# Substitutions in an antibody Fv against a helix-turn-helix protein

The target is a helix-turn-helix domain-containing protein from Bacillales.

Target sequence: MVLGEQIKKHRKLLNMTQEDLCQKLKSTRHTVSKSQKNMIEPDISTLLKLSDIFGISLNELITGEKEFINNSKEMNV

Starting Fv, numbered sequentially along each chain: VH: QVQLVQSGAEVKKPGASVKVSCKAFGYTFTDHALHWVRQAPGQGLEWVGWINLDTGITKYAQKFQGRVTMTRDTSISTAYMELSRLRSDDTAVYYCARVDFGDDLISLAVWGQGTMVTVSS VL: DIQMTQSPSSVSASVGDRVTIACRASQDISNRLNWYQQRPGKAPQLLIYAADSLESGVPSRFSGSGSGTDFTLTINSLQPEDFATYYCQQLTPEGSTFGGGTKLEIK

Structure prediction before any mutation:
């Protein structure tokens, strides 16, 4: 399951410790740690918060696949 | 081997801009944040900012806000720092440094070799 | 901004001495403090992260301690290669600040 890896990756890309992330989520460090290890699944409310905190779409958070943005000359139509 | 290789030394006049590059080798470029740190001759280290190399989100030290722009080109694993409206006190060695991590801590474990930028008339 | 104050700014010592370098943060930073060694003409090298954790490959004569606002780097039994400048750093998601540095010179 890619979700835990995505949580860990994007937390690190923002220079956040697990404690920093749990403060933003109003969650426990234990819960953040288990989510990153795919031992529990966050609920939809938490997934939406994570998407917002990380600045990525929910689809990218869950699947690990970047949004395809129509590459007319690589960027748009 | 993990390393960061920076562009060569630059000499600029006051009021100009400089763009320093930092090319990453030996790891997945977009899995790490990148920091820029400078050091004037005979002085201490000064943090300039960081960039999220995956999303492009940046944070800059307040002193540089409005004069610095950090970007990246993920297709060539290269980050850039551009500093505009240069002054003589911007003369420094500019380092890029990769964030490395433990479960709870973030540090700058891998550094580029530094790029000397000299600003003189 | 979080200010980091290092002391002393320089210290003279002999091989075999024990040296202690202090770093004070202007506010509580928990254990978010890193220590770096910089030799002349070289990039900094990470020594200690999380206030007290040794980076891989760093000799055990280096140790860090402290939390909150007061932090210490200790070098037990100084070696010739330890004569360098040392910097503390706080690093949070909002940014980073370095201490002013401590130059360790041979007596």
């Amino acid at each position: 399951m890619v979700l835990g890896e995505q949580i860990k990756k994007h937390r690190k890309l923002l220079n956040m410790t697990q404690e920093d992330l749990c403060q933003k989520l109003k969650s426990t460090r234990h819960t953040v740690s288990k989510s990153q290890k795919n031992m529990i699944e966050p609920d939809i409310s938490t997934l939406l918060k994570l998407s917002d905190i990380f600045g990525i779409s929910l689809n990218e958070l869950i699947t690990g696949e970047k949004e395809f943005i129509n590459n007319s000359k690589e960027m748009n139509v | 081997q993990v390393q960061l290789v920076q562009s060569g030394a630059e000499v600029k006049k006051p009021g100009a801009s400089v763009k320093v590059s930092c090319k990453a080798f030996g790891y997945t470029f977009t899995d790490h944040a990148l920091h820029w740190v400078r050091q004037a001759p005979g002085q201490g280290l000064e943090w300039v900012g960081w960039i999220n190399l995956d999303t492009g989100i940046t944070k800059y030290a307040q002193k540089f806000q409005g004069r610095v722009t950090m970007t990246r080109d993920t297709s060539i694993s290269t980050a850039y720092m551009e500093l505009s409206r240069l002054r003589s006190d911007d003369t420094a060695v500019y380092y890029c440094a990769r964030v490395d991590f433990g479960d709870d801590l973030i540090s700058l474990a891998v550094w580029g070799q530094g790029t000397m930028v000299t600003v003189s008339s | 901004d979080i200010q980091m104050t290092q002391s002393p700014s320089s210290v003279s010592a002999s091989v075999g001495d024990r040296v202690t370098i202090a770093c004070r943060a202007s506010q509580d930073i928990s254990n978010r403090l890193n220590w770096y060694q910089q030799r002349p003409g070289k990039a900094p090298q990470l020594l200690i992260y999380a206030a007290d954790s040794l980076e891989s490959g760093v000799p055990s004569r280096f140790s860090g301690s402290g939390s909150g606002t007061d932090f210490t780097l200790t070098i037990n039994s100084l070696q010739p290669e330890d004569f360098a400048t040392y910097y503390c750093q706080q690093l949070t998601p909002e940014g980073s600040t370095f201490g002013g540095g401590t130059k360790l010179e041979i007596k």

All structures and binding effects described here are computed predictions, and none has been measured.

## The heavy-chain loops around target Leu13 and Asn15

Design 1 carries H:p.Asn52Phe (H: and L: mark the antibody's heavy and light chains, and target residues have no prefix). In the starting Fv, H:Asn52 of CDR-H2 rests against target Leu13. The variant is predicted to bind far worse than the parent, meaning the best design so far. It yields no reliable bound structure, so the phenylalanine's contacts are unknown. A large ring may simply not fit where a small amide meets the leucine.

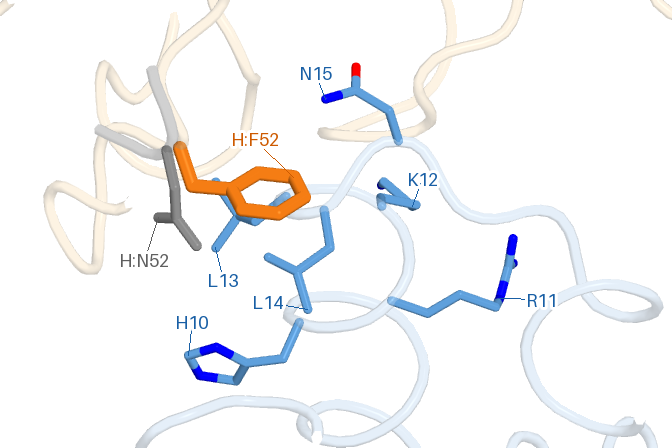
H:p.Asn52Phe is overlaid on the parent's pose near target Leu13, Leu14 and Asn15, with the old side chain gray, the new one orange and target residues blue. Here and below, any dashes link polar atoms that lie close in one sampled model; only those that persist from model to model count as bonds in the text.

Design 2 combines H:p.Thr55Tyr/H:p.Ile106His. H:Thr55 in CDR-H2 grazes target Phe54, Gly55 and Ile56, while H:Ile106 in CDR-H3 lies against Asn15 and Met16. The modelled interface deteriorates sharply, and the Fv cannot be placed with confidence. Tyrosine may crowd the edge of the site, or the polar histidine ring may fit poorly beside Met16, but the two effects cannot be separated.

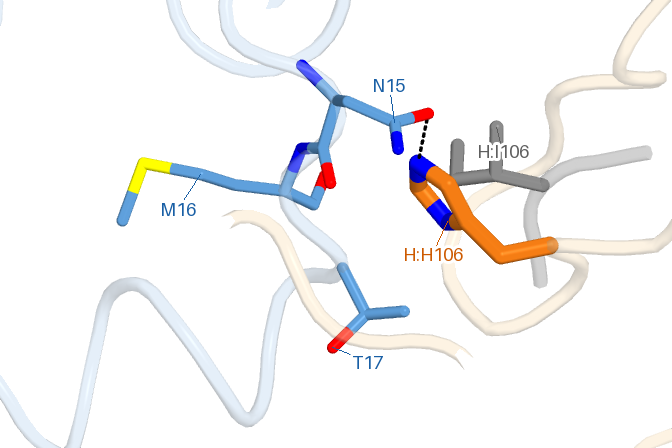
H:p.Ile106His is shown with target Asn15, Met16 and Thr17.

Design 3 introduces H:p.Thr30Ala/H:p.Asn52Asp. H:Thr30 in CDR-H1 makes only glancing contact with target Lys9 and Leu13, and H:Asn52 packs against the same leucine. The pair is computed to be highly unfavorable, with no dependable binding geometry. Aspartate is close to asparagine in size, so any cost at H:52 would more likely come from putting a charge against a hydrophobic side chain. The alanine may also contribute.

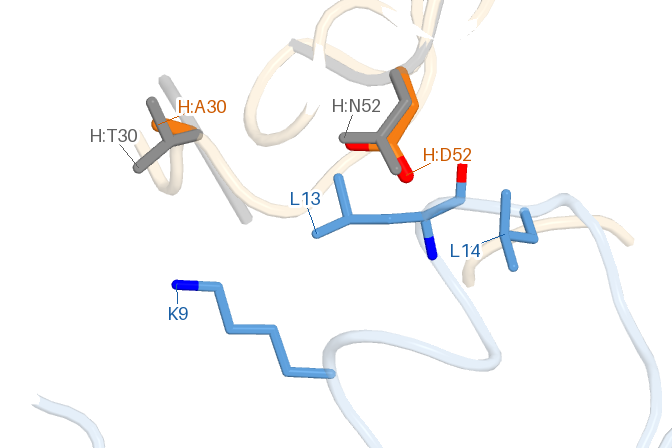
H:p.Thr30Ala/H:p.Asn52Asp is overlaid on the parent's pose beside target Lys9, Leu13 and Leu14.

## The acidic pair in CDR-H3

Design 4 replaces neighboring aspartates through H:p.Asp103Asn/H:p.Asp104Tyr. In the parent, H:Asp103 has a backbone hydrogen bond with target Gln18, and H:Asp104 forms a salt bridge with Arg29. Predicted binding is much worse, and the complex is too uncertain for new contacts to be assigned. Both substitutions remove negative charge, which plausibly weakens attraction to a basic part of the target, although the bulk of tyrosine could matter too.

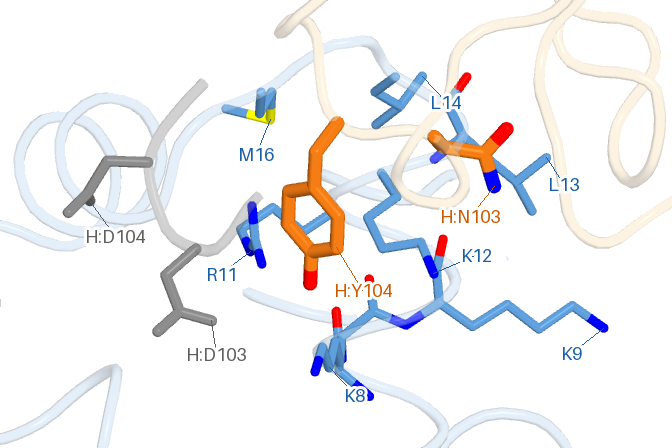
H:p.Asp103Asn/H:p.Asp104Tyr is superimposed on the parent's pose near target Lys8, Arg11, Lys12 and Met16.

Design 5 carries H:p.Ala33Ser/H:p.Asp104Glu. H:Ala33 in CDR-H1 sits against target Leu13, and H:Asp104 pairs with Arg29. The modelled interface improves, and this design becomes the parent. H:Ser33 hydrogen-bonds to Asn15, while H:Glu104 exchanges the Arg29 salt bridge for packing and hydrogen bonding with Gln18. Serine adds a hydroxyl with little bulk, and glutamate carries the same charge as aspartate one methylene farther out. Either could explain the gain, and this comparison does not distinguish them.

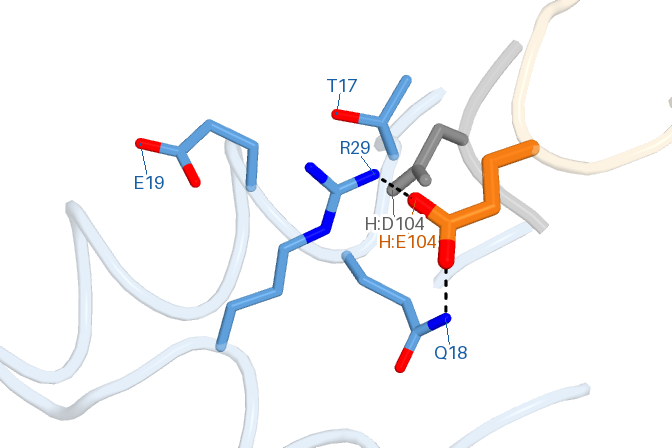
H:p.Asp104Glu is shown with target Thr17, Gln18, Glu19 and Arg29.

Design 6 applies H:p.Glu104Asp, shortening the side chain that lies against and hydrogen-bonds to target Gln18 while keeping H:Ser33. The substitution is computed to be strongly unfavorable. H:Asp104 still touches Gln18 and forms a salt bridge with Arg11, but the hydrogen bond is gone. With serine at H:33, the reach of glutamate therefore appears to matter beyond its charge, and a new salt bridge is no guarantee of a better design. The parent keeps H:Glu104.

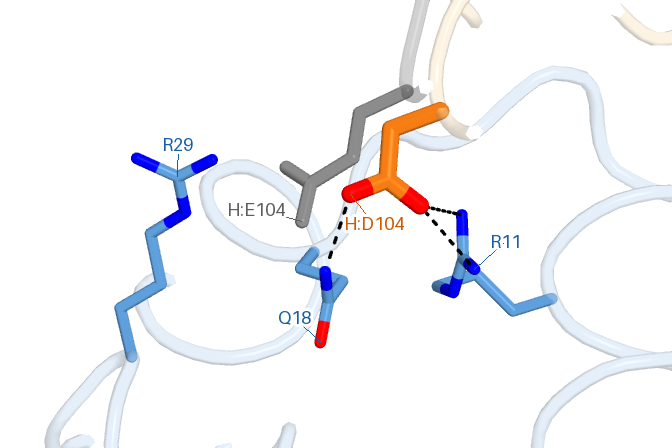
H:p.Glu104Asp is shown among target Arg11, Gln18 and Arg29.

## CDR-H2 and the target's leucine patch

Design 7 pairs H:p.Thr30Leu/H:p.Trp50Thr. H:Thr30 brushes target Lys9 and Leu13, whereas H:Trp50 of CDR-H2 covers Leu14 and Asn15. This Fv is predicted to bind far worse, and no trustworthy complex emerges. Threonine cannot supply the broad surface of an indole ring, so lost packing is a likely cause, though an effect of the larger residue at H:30 cannot be excluded.

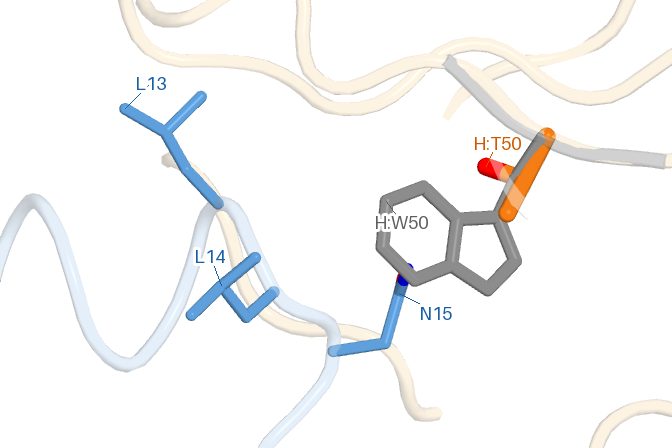
H:p.Trp50Thr is overlaid on the parent's pose beside target Leu13, Leu14 and Asn15.

Design 8 makes the single substitution H:p.Leu53Thr, at a CDR-H2 residue that only just reaches target Leu13. It is computed to be favorable and is carried forward. H:Thr53 touches Leu13 just as lightly, so local contacts do not explain the gain. The differences appear in CDR-H3, where H:Asp103 gains a salt bridge with Arg11 along with hydrogen bonding and packing to Gln18. A smaller, more polar residue at H:53 may let the Fv settle differently on the target.

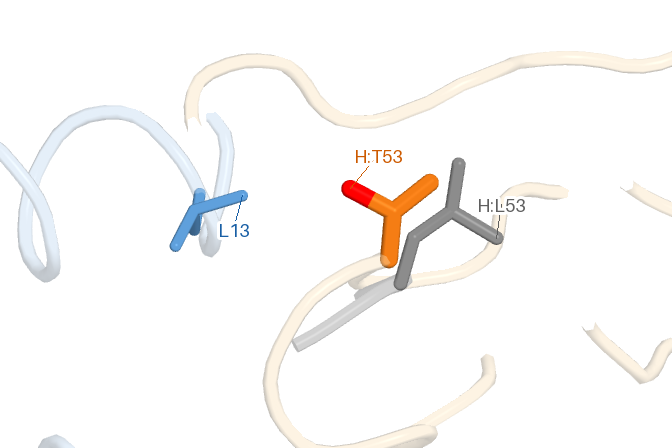
H:p.Leu53Thr is shown next to target Leu13.

## CDR-L1 and CDR-H3, from target Arg11 to Asp20

Design 9 alters the light chain with L:p.Arg32Lys. L:Arg32 in CDR-L1 forms a salt bridge with target Asp20. The modelled interface deteriorates greatly, even though lysine keeps that bridge. Elsewhere, H:Asp103 loses its hydrogen bond to Gln18, H:Glu104 gains one to the same residue, and H:Phe101 comes against Asn15. These mixed changes do not readily account for so large a loss. Arginine's longer reach and flat guanidinium group may hold Asp20 in a geometry that lysine cannot reproduce.

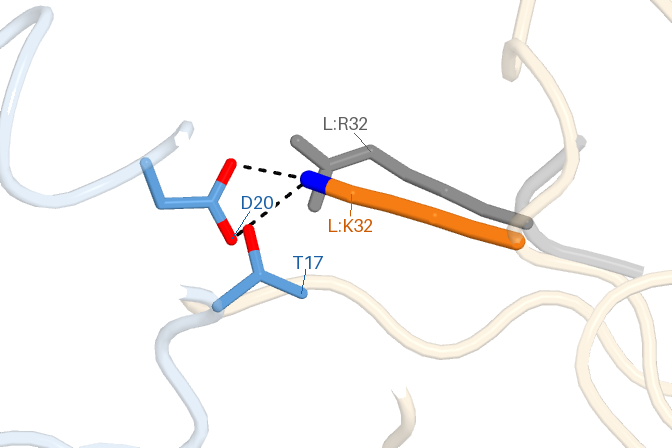
L:p.Arg32Lys is shown with target Thr17 and Asp20.

Design 10 carries H:p.Asp103Glu/L:p.Arg32Lys. In the parent, H:Asp103 pairs with target Arg11 and both hydrogen-bonds to and rests against Gln18, while L:Arg32 pairs with Asp20. The combination is predicted to bind much worse, and its position on the target is unresolved. Because the lysine is already very costly alone, this design says little about glutamate at H:103.

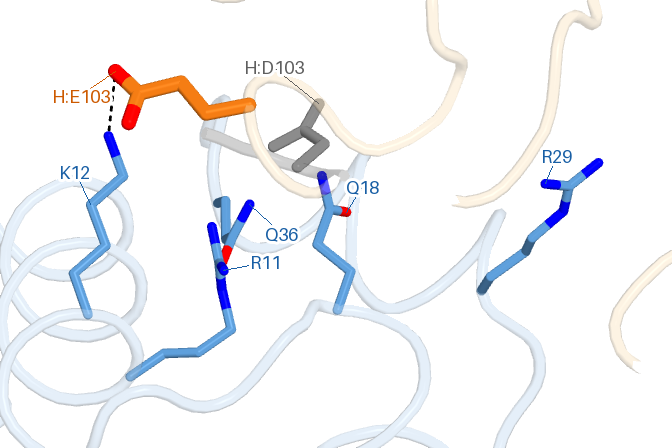
H:p.Asp103Glu is shown near target Arg11, Gln18 and Arg29.

Design 11 introduces H:p.Phe101Glu in CDR-H3, where the phenylalanine ring lies against target Lys12. Predicted binding is essentially unchanged, and the parent retains phenylalanine. The glutamate only skims Lys12, and H:Ile106 loses its packing with Thr17. Meanwhile, salt bridges appear from H:Asp31 to Lys9 and from H:Asp103 to Lys8, and H:Asp54 comes against His10. Added electrostatic contacts along this basic helix may offset the lost packing.

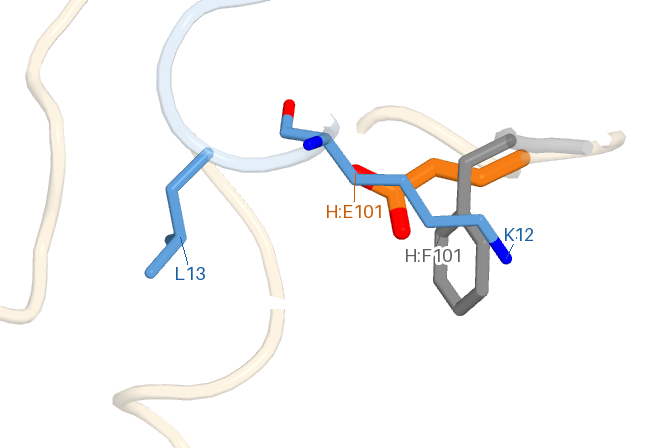
H:p.Phe101Glu is shown beside target Lys12 and Leu13.

Design 12 uses L:p.Arg32Tyr to replace the salt-bridge partner of target Asp20. The change is computed to be very unfavorable, leaving no credible bound arrangement. Tyrosine can donate a hydrogen bond but has no positive charge. Taken with the lysine variant, this suggests that the site depends on both the charge and the shape of arginine.

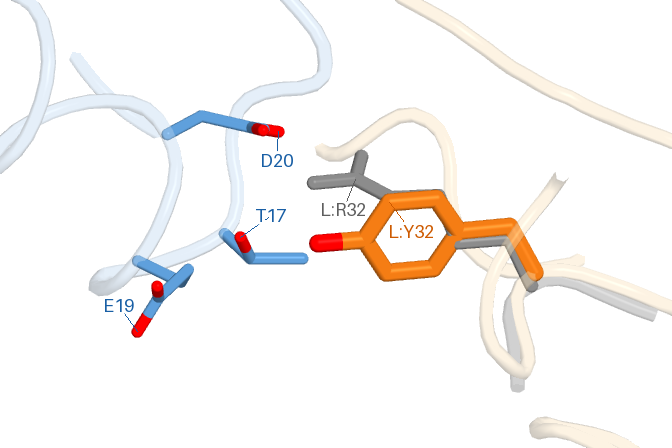
L:p.Arg32Tyr is overlaid on the parent's pose near target Thr17, Glu19 and Asp20.

Design 13 makes H:p.Asp103Gln, changing the aspartate that engages target Arg11 and Gln18. The modelled interface deteriorates severely. Glutamine makes no lasting contact with the target, and the losses spread: H:His35 no longer hydrogen-bonds to Asn15, H:Trp50 no longer packs against it, and H:Glu104 loses packing with Arg29. In this parent, the short, charged side chain may hold CDR-H3 in a position that supports other contacts.

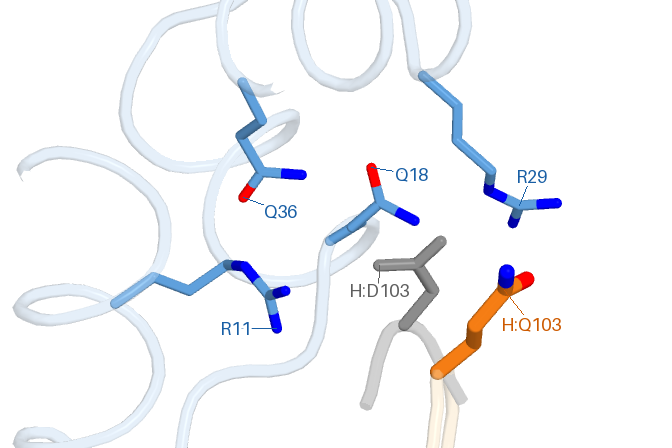
H:p.Asp103Gln is shown with target Arg11, Gln18, Arg29 and Gln36.

Design 14 combines H:p.Phe101Gln/L:p.Arg32Tyr, replacing the ring against target Lys12 and the arginine paired with Asp20. It is predicted to bind far worse, and its contacts cannot be read reliably. The tyrosine is probably sufficient to explain this, since it causes a large loss alone and H:101 tolerates glutamate. The effect of the glutamine itself remains unknown.

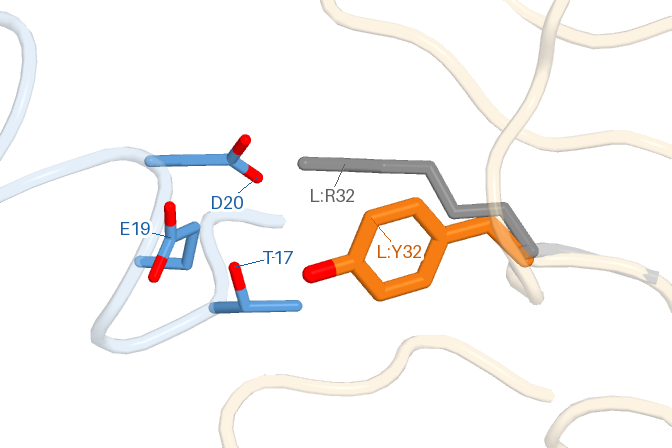
L:p.Arg32Tyr from this design is superimposed on the parent's pose beside target Thr17, Glu19 and Asp20.

Design 15 carries H:p.Ile106Pro. In the current parent, H:Ile106 packs against target Met16 and Thr17. The modelled interface improves, and the substitution is kept. Proline itself makes only light contact with Asn15 and Thr17, but the contacts of its loop shift. H:Phe101 now also lies against Asn15 and Met16, and H:Glu104 takes over the Arg11 salt bridge from H:Asp103, which also lets go of Gln18. Because proline restricts the backbone, the gain may come from a loop shape that presents its neighbors better.

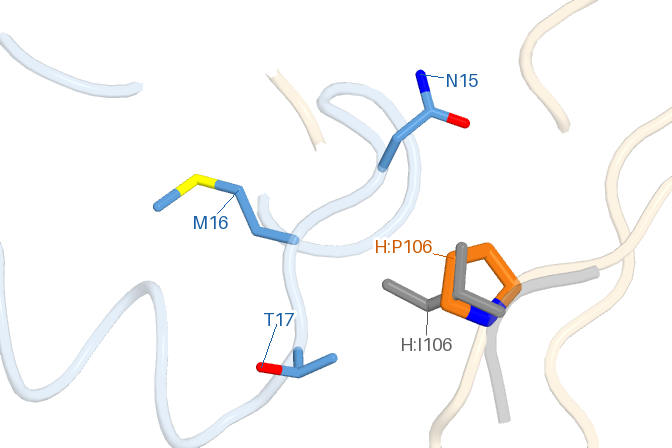
H:p.Ile106Pro is shown with target Asn15, Met16 and Thr17.

## The interface as a whole

Design 15 is the best overall. It carries H:p.Ala33Ser/H:p.Leu53Thr/H:p.Asp104Glu/H:p.Ile106Pro, has a confidently modelled interface, and is predicted to bind far better than the starting Fv.

Final sequence: VH: QVQLVQSGAEVKKPGASVKVSCKAFGYTFTDHSLHWVRQAPGQGLEWVGWINTDTGITKYAQKFQGRVTMTRDTSISTAYMELSRLRSDDTAVYYCARVDFGDELPSLAVWGQGTMVTVSS VL: DIQMTQSPSSVSASVGDRVTIACRASQDISNRLNWYQQRPGKAPQLLIYAADSLESGVPSRFSGSGSGTDFTLTINSLQPEDFATYYCQQLTPEGSTFGGGTKLEIK

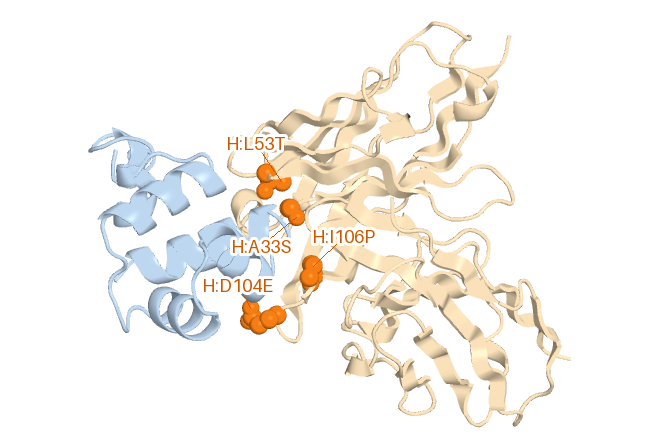
The final complex is shown with the target pale blue, the Fv pale orange and the side chains that differ from the start as orange spheres.

The predictions favor a binder that closely surrounds target Leu13 to Met16, where a helix gives way to a loop. Compact, neutral side chains, H:Ser33 and H:Asn52, meet Leu13, while the hydrophobic H:Trp50 and H:Ile57 cover Leu14. Target Asn15 hydrogen-bonds with H:Ser33 and H:His35 and is enclosed by H:Trp50, H:Phe101, L:Leu91 and L:Pro93. H:Phe101 and L:Pro93 also contact Met16, although H:101 accepts glutamate in the parent that has H:Ile106.

Around this center, the models favor complementary charges of the right shape, particularly arginine at L:32 for target Asp20 and glutamate at H:104 for Arg11. H:Asp31 pairs with target Lys9, and H:Asp54 with Lys9 and Lys66, despite lying near the like charge of Glu60. Threonine at H:53 and proline at H:106 are preferred with little direct contact, probably for how they position other residues.

The predictions argue against lysine or tyrosine at L:32, aspartate at H:104 alongside H:Ser33, and glutamine at H:103, at least while that position engages Arg11. They also disfavor a bulky ring at H:52. With less certainty, because the evidence comes from paired substitutions, they disfavor a negative charge at H:52, a small residue at H:50 and neutralizing the acidic pair in CDR-H3.